An arginine projects from a helix of the target, a peptidase from Actinomycetes, beside a run of hydrophobic side chains. It offers a binder both a positive charge to pair with and an aliphatic stem to lean on. The binder is a 64-residue minibinder with two helices and a trailing loop. All structures and binding outcomes here come from computational prediction, and none has been measured.

Target sequence: MLLADERARFNRRVINRIVRPLSGRVAMWSLIEHLGRRSGTVYRTPVTMFRVADGVAILLPYGEDRDWVRNLFAARGGRAVMNGETFEVTDPRIVPTAEVVPRLGRPWRAVVGRLRTPSALVLRRTD

Starting binder: SLEYLEFIRKQVIAAREDLIELIKSGAPPEEIEEEAEALADLIKYYIAHYEAIKNGFDPGQPQE

The predicted pose of the binder on its target:
Amino acid sequence: MLLADERARFNRRVINRIVRPLSGRVAMWSLIEHLGRRSGTVYRTPVTMFRVADGVAILLPYGEDRDWVRNLFAARGGRAVMNGETFEVTDPRIVPTAEVVPRLGRPWRAVVGRLRTPSALVLRRTD
Amino acid sequence: SLEYLEFIRKQVIAAREDLIELIKSGAPPEEIEEEAEALADLIKYYIAHYEAIKNGFDPGQPQE
Repeated sequence: MLLADERARFNRRVINRIVRPLSGRVAMWSLIEHLGRRSGTVYRTPVTMFRVADGVAILLPYGEDRDWVRNLFAARGGRAVMNGETFEVTDPRIVPTAEVVPRLGRPWRAVVGRLRTPSALVLRRTD
Repeated sequence: SLEYLEFIRKQVIAAREDLIELIKSGAPPEEIEEEAEALADLIKYYIAHYEAIKNGFDPGQPQE
């Protein structure tokens, strides 16, 4: 099974069909690029990402114990693909979602409250 | 997971009920619009998660 190839095609379809109709202000599904800490391969993982003051916040509905999260910490960052823009992010930090919610706009504040996401990953945009 | 997908589906239904109640109670138009936008976004989140599970992929997993 060629999981990487199938997942890459699926991720492009999700972004093009679902995230893109939500517009550039709403990044329900974005990509986080992370360097595999064992393989050295660059992966792209679909995530729910929001802009915050100096970077991005990523929701963690499945918790922080995930390989893509560990890869970002090992490399001290990665790259985000959001609303058609690619930019570097660094200094990953796990915070309670309650710290991120006040920074969100009203519609997203209500949506995030329904998603059962106790923690979030915050990264700072460089450049 | 199927459990989280079911949870999100229930949240979509609850948000729809909240919107209906706002309209029936004569809430200000801006409150109705905000809840309608939240419902629309929640539906899109549900659909994205549904499609991921349908295709055997877990959102947030590596591409390997």

That arginine is target Arg114, and in the starting model it pairs with binder Asp18 and Glu35. Binder Tyr4, Phe7 and Tyr45 gather around target Leu115, the end of the second helix covers target Trp29, and the tail reaches target Tyr43. Substitutions always refer to the binder. Each mutant is compared with the template, the best design so far, which is initially this starting sequence.

Engineered into the template, p.Glu3Ala/p.Tyr4Gln/p.Pro59Asp loosens predicted binding and is dropped. In the template, Glu3 pairs with target Arg116, Tyr4 lies against target Pro61 and Leu115, and Pro59 rests on target Trp29. The mutant cannot be placed reliably, perhaps because it gives up a charge pair and hydrophobic surface together.

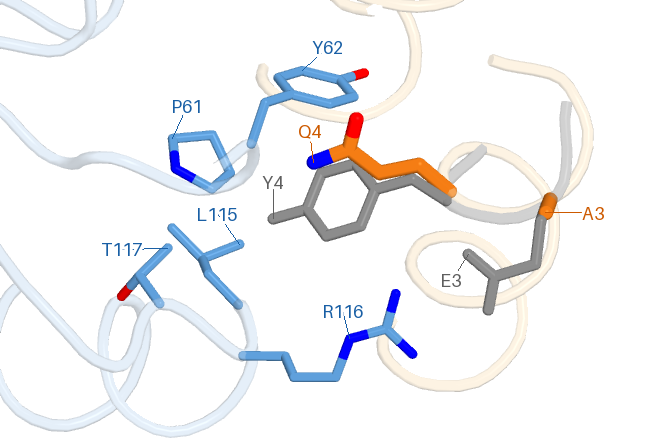
Close-up of p.Tyr4Gln and p.Glu3Ala, laid onto the earlier pose near target Pro61, Leu115 and Arg116, with old side chains gray, new ones orange and target residues blue. In every panel, a dashed line is a polar contact in that particular model; only those that persist from model to model count as bonds in the text.

What p.Tyr4Met/p.Ala48Val/p.Glu51Met does to predicted binding is weaken it, so the template stands. Methionine is hydrophobic but lacks the ring and hydroxyl of Tyr4, which hydrogen-bonds to the backbone of target Leu115. Valine adds branching where Ala48 meets target Trp29. Either could matter, but no dependable pose emerges.

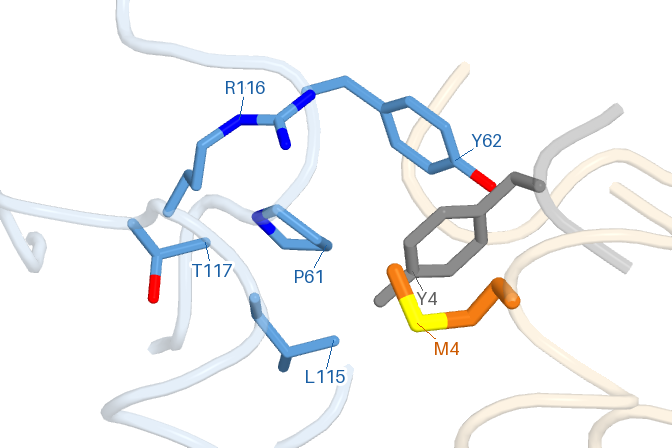
Close-up of p.Tyr4Met near target Pro61, Tyr62 and Leu115.

The binder bearing p.Glu3His/p.Tyr45Trp/p.Asp58Ser/p.Glu64Ala is predicted to engage the target less tightly than the template, and is discarded. Tyr45 sits among target Met28, Trp29 and Leu115, where an indole may be too bulky. The side chains that bond to target Arg116 and Tyr43 also go, and the mutant's placement is uncertain.

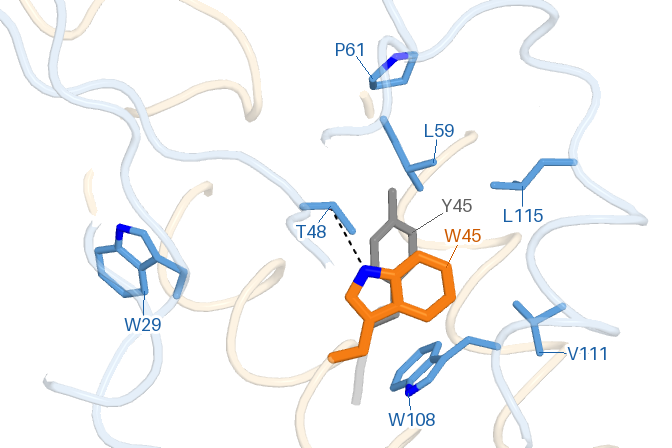
Close-up of p.Tyr45Trp among target Trp29, Leu59, Val111 and Leu115.

With p.Phe7Tyr/p.Leu42Phe/p.Gly60Ala in place, the binder plausibly binds worse, by prediction, and the template stays. Phe7 lies against target Leu115 and Arg116, Leu42 skims the neighboring helix, and Gly60 makes a backbone hydrogen bond to target Pro46. Each side chain grows, so crowding is possible, though there is no trustworthy pose to check.

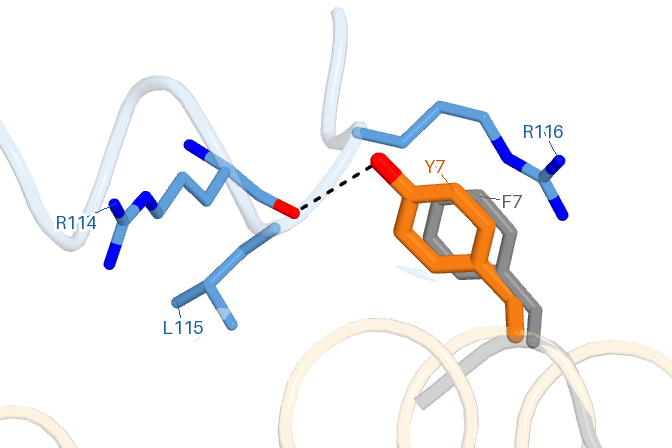
Close-up of p.Phe7Tyr beside target Arg114, Leu115 and Arg116.

The model has p.Tyr4Arg/p.Glu51Gln/p.Ala52Lys making the binder bind worse, and it is set aside. Positions 51 and 52 have little or no target contact, so suspicion falls on trading the Tyr4 ring for a positive charge near target Arg116. The binding mode is again unresolved.

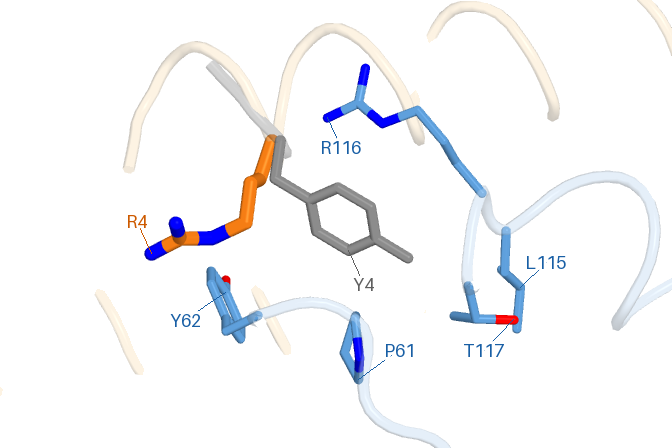
Close-up of p.Tyr4Arg, laid onto the earlier pose near target Pro61, Leu115 and Arg116.

Built into the template, p.Asp41Gly/p.Gln61Arg tightens predicted binding, and this mutant becomes the template. Asp41 presses on target Trp108, whereas glycine only grazes it, which may spare a carboxylate from a hydrophobic setting. Arg61 merely brushes target Arg66. Elsewhere, binder Glu37 gains a salt bridge to target Arg106, and binder Phe57 settles on target Trp29.

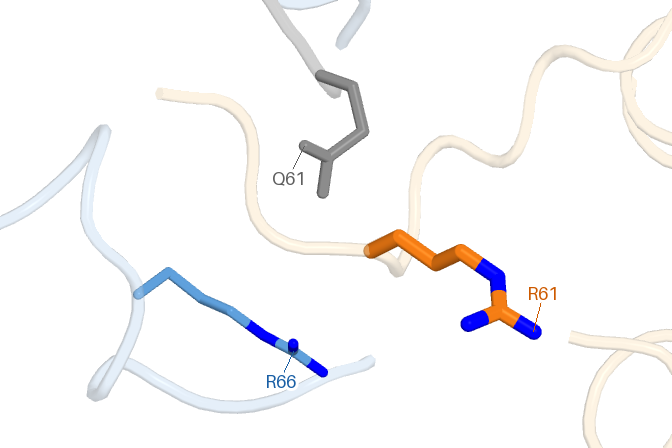
Close-up of p.Gln61Arg near target Arg66, with the old binder laid onto the new pose.

The computed effect of p.Tyr4Phe/p.Glu37Asp/p.Phe57Trp is to weaken binding, and it is not kept. Asp37 retains the bridge to target Arg106, and Trp57 even extends to target Phe10. However, Phe4 loses the hydrogen bond to target Leu115 and the contact with target Tyr62, while binder Glu3 releases target Arg116. Those losses may outweigh the added surface.

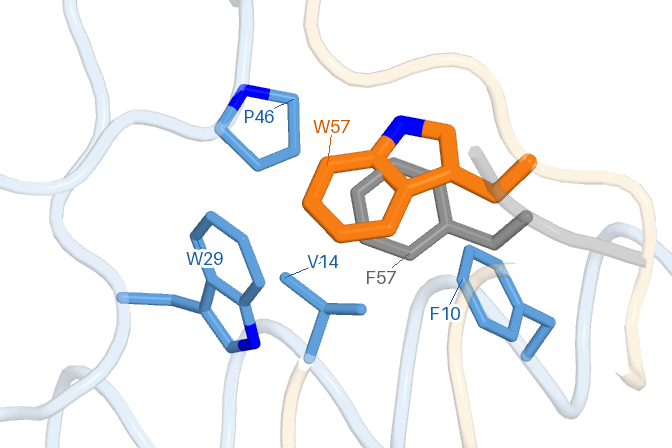
Close-up of p.Phe57Trp with target Phe10, Trp29 and Pro46.

The binder bearing p.Ala14Ser/p.Ala38Glu/p.Lys44Leu/p.His49Glu is predicted to engage the target more tightly, and replaces the template. Two alanines that scarcely reach the target become partners for its Arg114: Ser14 through a hydrogen bond and Glu38 through a salt bridge. Leu44 meets target Trp108, where lysine lay on target Leu22, and Glu49 hydrogen-bonds to target Tyr62, where histidine lay on target Trp29. Acids and leucine plausibly suit this basic, partly hydrophobic surface, but the pose shifts and the credit cannot be divided.

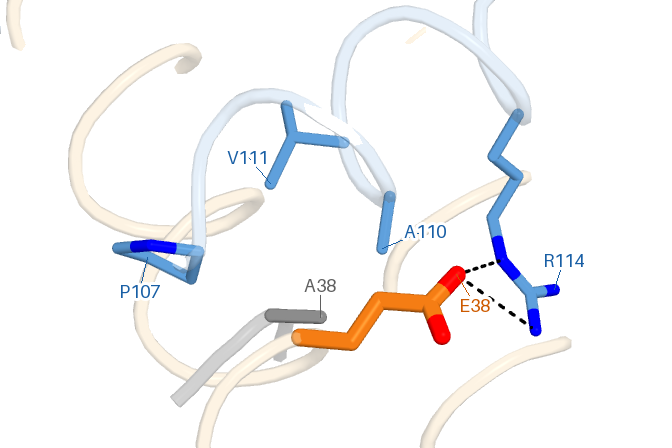
Close-up of p.Ala38Glu with target Ala110, Val111 and Arg114.

With p.Glu38Ala/p.Ala48Glu/p.Glu49His in place, the modelled binder plausibly binds worse, and the template holds. The two reversions remove the Glu38 bridge to target Arg114 and the Glu49 bond to target Tyr62, while Glu48 sets a charge against target Met28 and Trp29. The pose moves again. The result fits both acids being useful, although Glu48 could also be responsible.

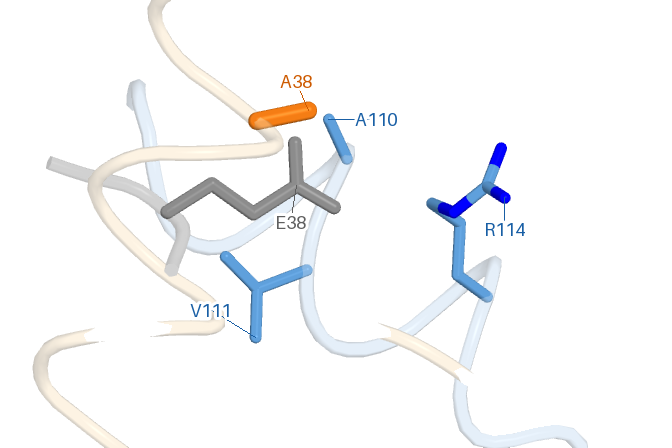
Close-up of p.Glu38Ala with target Ala110, Val111 and Arg114.

By prediction, p.Val12Ile/p.Glu35Ala/p.Arg61Ala makes the binder bind better, and it is carried forward. None of the new side chains holds a steady target contact, and the Glu35 bridge to target Arg114 disappears, perhaps being dispensable with Glu38 present. Binder Leu42 now meets target Leu115, and binder Leu44 meets target Met28, so any benefit seems indirect.

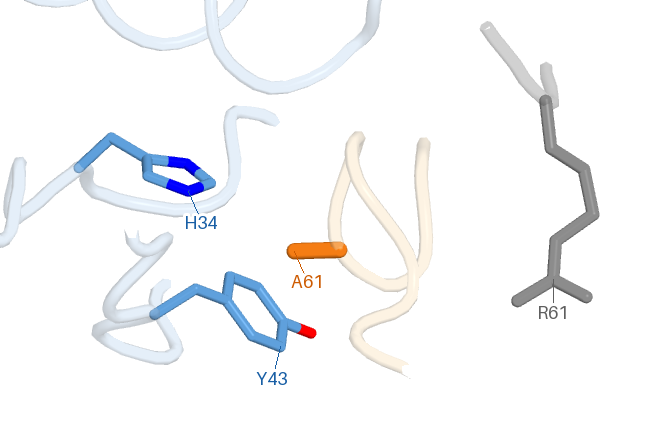
Close-up of p.Arg61Ala with target His34 and Tyr43, the old binder laid onto the new pose.

Introduced into the template, p.Gln11Asn/p.Ala52Lys/p.Phe57Ile greatly loosens predicted binding and is rejected. Asn11 still touches target Arg114, Ile57 still touches target Pro46, and Lys52 adds a hydrogen bond to target Thr48. Yet the binder shifts, and its Leu44 and Ala48 leave target Met28. The new bond may come at the expense of hydrophobic seating.

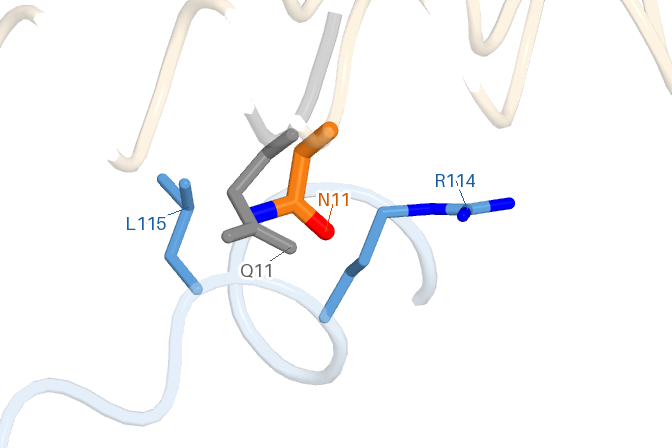
Close-up of p.Gln11Asn beside target Arg114 and Leu115.

What p.Leu42Met/p.Ile47Thr/p.Glu49Asp does to computed binding is weaken it, leaving the template unchanged. Met42 keeps leucine's contacts with target Val111, Arg114 and Leu115. The smaller, polar Thr47 loses target Trp29, and Asp49 appears too short to bond with target Tyr62. Binder Tyr45 also slips off target Phe50 and Leu59, and gains elsewhere apparently fail to compensate.

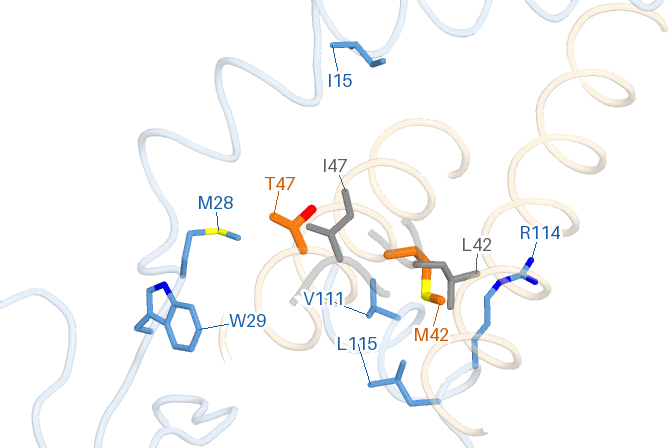
Close-up of p.Leu42Met and p.Ile47Thr with target Trp29, Val111, Arg114 and Leu115.

The binder bearing p.Tyr4Gln/p.Tyr45Lys/p.Phe57Glu is expected to engage the target far less tightly than the template, and is dropped. Polar or charged groups replace the rings that cover target Pro61 and Tyr62, the patch around target Leu59 and Leu115, and target Pro46. No credible pose remains, probably because so much hydrophobic contact goes at once.

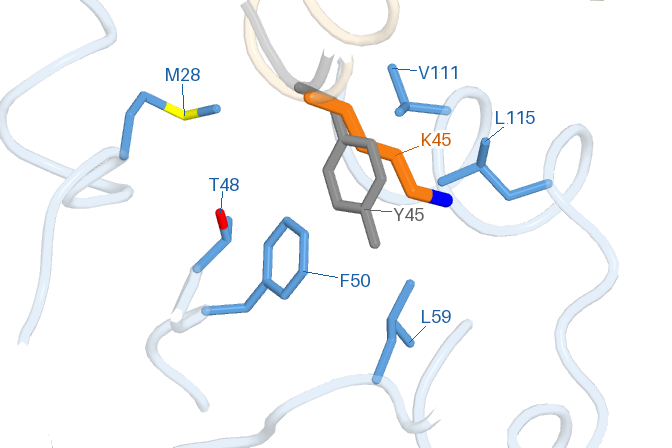
Close-up of p.Tyr45Lys, laid onto the earlier pose among target Thr48, Phe50, Leu59 and Leu115.

With p.Gln11Asp/p.Phe57Met in place, the prediction is that the binder plausibly binds worse, so the template stays. Asp11 touches target Arg114 without forming a salt bridge, and Met57 remains on target Pro46. These contacts explain little, though binder Phe7, Leu42 and Leu44 each lose some packing, suggesting a looser fit.

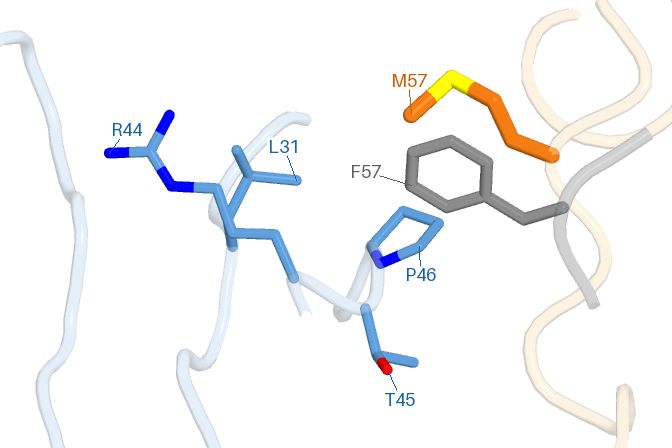
Close-up of p.Phe57Met near target Thr45 and Pro46.

In the model, p.Gln11Tyr/p.Glu37Trp/p.Tyr46Val/p.Glu64Asn makes the binder bind far worse, and it is discarded. Glu37 pairs with target Arg106, and Glu64 hydrogen-bonds along the target loop from Arg37 to Ser39. Removing both acidic side chains from these basic surroundings is a likely cost, as is a bulky ring at position 11. The mutant has no reliable placement.

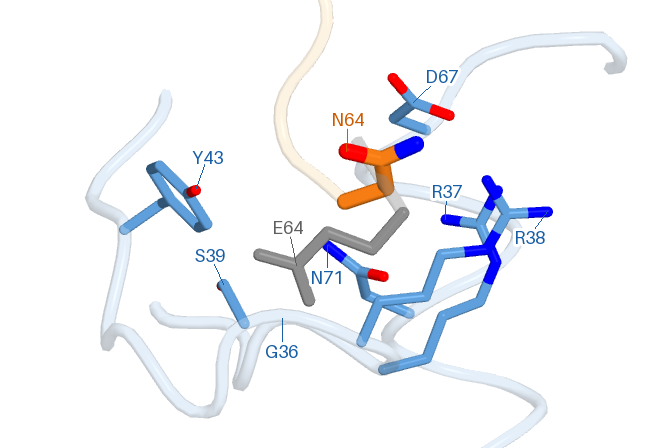
Close-up of p.Glu64Asn with target Arg37, Arg38, Ser39 and Tyr43.

Engineered into the template, p.Glu3Arg/p.Glu51Leu/p.Ile53Tyr tightens predicted binding and is adopted. Arg3 and Tyr53 make no steady target contact. Leu51 rests on target Trp29 as glutamate did, presumably as a better match for the indole. The binder's tail gains backbone hydrogen bonds to target Arg66 and Arg37, while binder Tyr45 loses target Phe50 and Leu59.

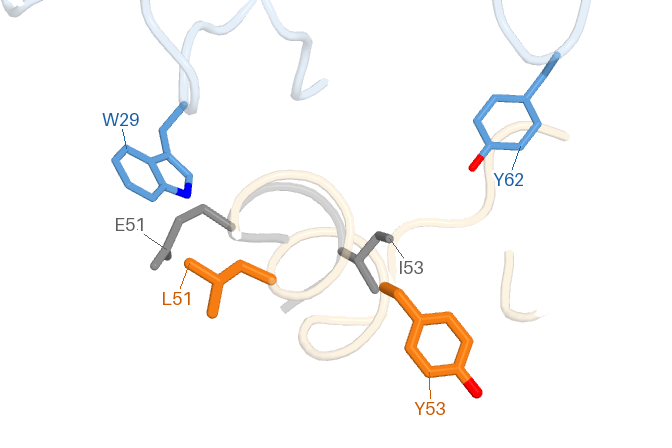
Close-up of p.Glu51Leu and p.Ile53Tyr with target Trp29 and Tyr62.

The predicted effect of p.Gln11Tyr/p.Ile32Lys/p.Glu33Gln is to weaken binding greatly, and the template is retained. Ile32 and Glu33 both lie on target Phe10, and Glu33 pairs with target Arg13, so the mutant forfeits a hydrophobe and a complementary charge. As before with Tyr11, no pose is dependable, hinting that a ring fits poorly against target Arg114.

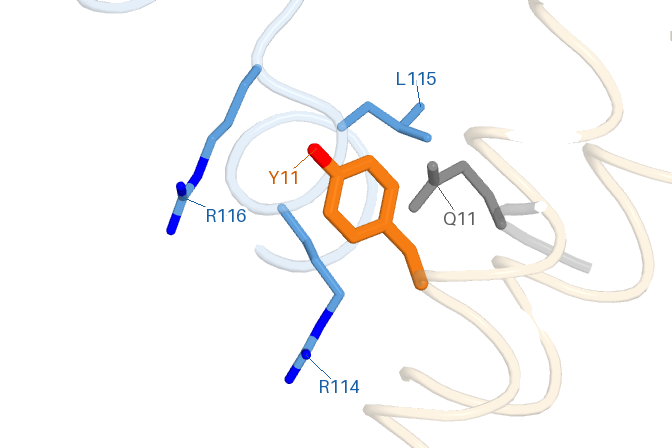
Close-up of p.Gln11Tyr beside target Arg114, Leu115 and Arg116.

The binder bearing p.Ile32Leu/p.Glu33Leu/p.Glu38Ser is predicted to engage the target less tightly than the template, and is not kept. Leu32 leaves target Phe10, Leu33 cannot pair with target Arg13, and Ser38 gives up the bridge to target Arg114, from which binder Gln11 also withdraws. The lost charge pairing is a likely contributor.

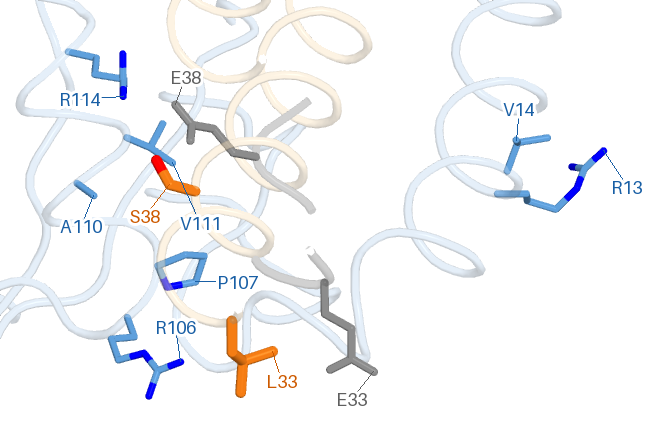
Close-up of p.Glu38Ser and p.Glu33Leu with target Arg13, Arg106 and Arg114.

The best design is therefore the template established by p.Glu3Arg/p.Glu51Leu/p.Ile53Tyr. It is predicted to bind far better than the starting binder, with a confidently modelled interface.

Final binder: SLRYLEFIRKQIISAREDLIELIKSGAPPEEIEEAAEELAGLILYYIAEYLAYKNGFDPGAPQE

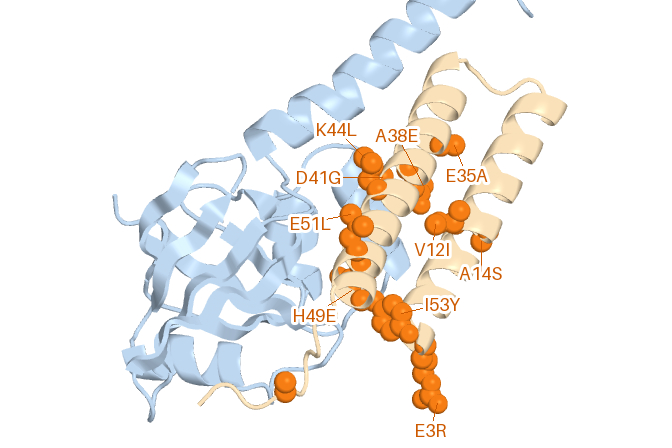
The final complex, with the target pale blue, the binder pale orange and side chains that differ from the start as orange spheres.

The predictions favor a binder that answers the target's arginines with acids and covers the hydrophobic surface between them, though no substitution is tested alone. Target Arg114 takes binder Asp18 and Glu38 as charge partners, Ser14 as a hydrogen-bond partner and Gln11 alongside. Binder Glu33, Glu34 and Glu37 serve target Arg13, Arg17 and Arg106. Full-length glutamates are favored at binder position 49, facing target Tyr62, and at 64, against target Arg38.

The hydrophobic contacts favor keeping binder Tyr4, Tyr45 and Phe57, since every mutant replacing one is predicted to bind worse. Binder Phe7 and Leu42 cover target Leu115, Ile32 covers target Phe10, and Leu44, Ala48 and Leu51 cover target Leu22, Met28 and Trp29. The predictions argue against charges facing the target's tryptophans, replacing Gln11 with shorter or aromatic side chains, and enlarging the aromatic anchors. They also discourage chasing an extra contact at the cost of the packing already in place.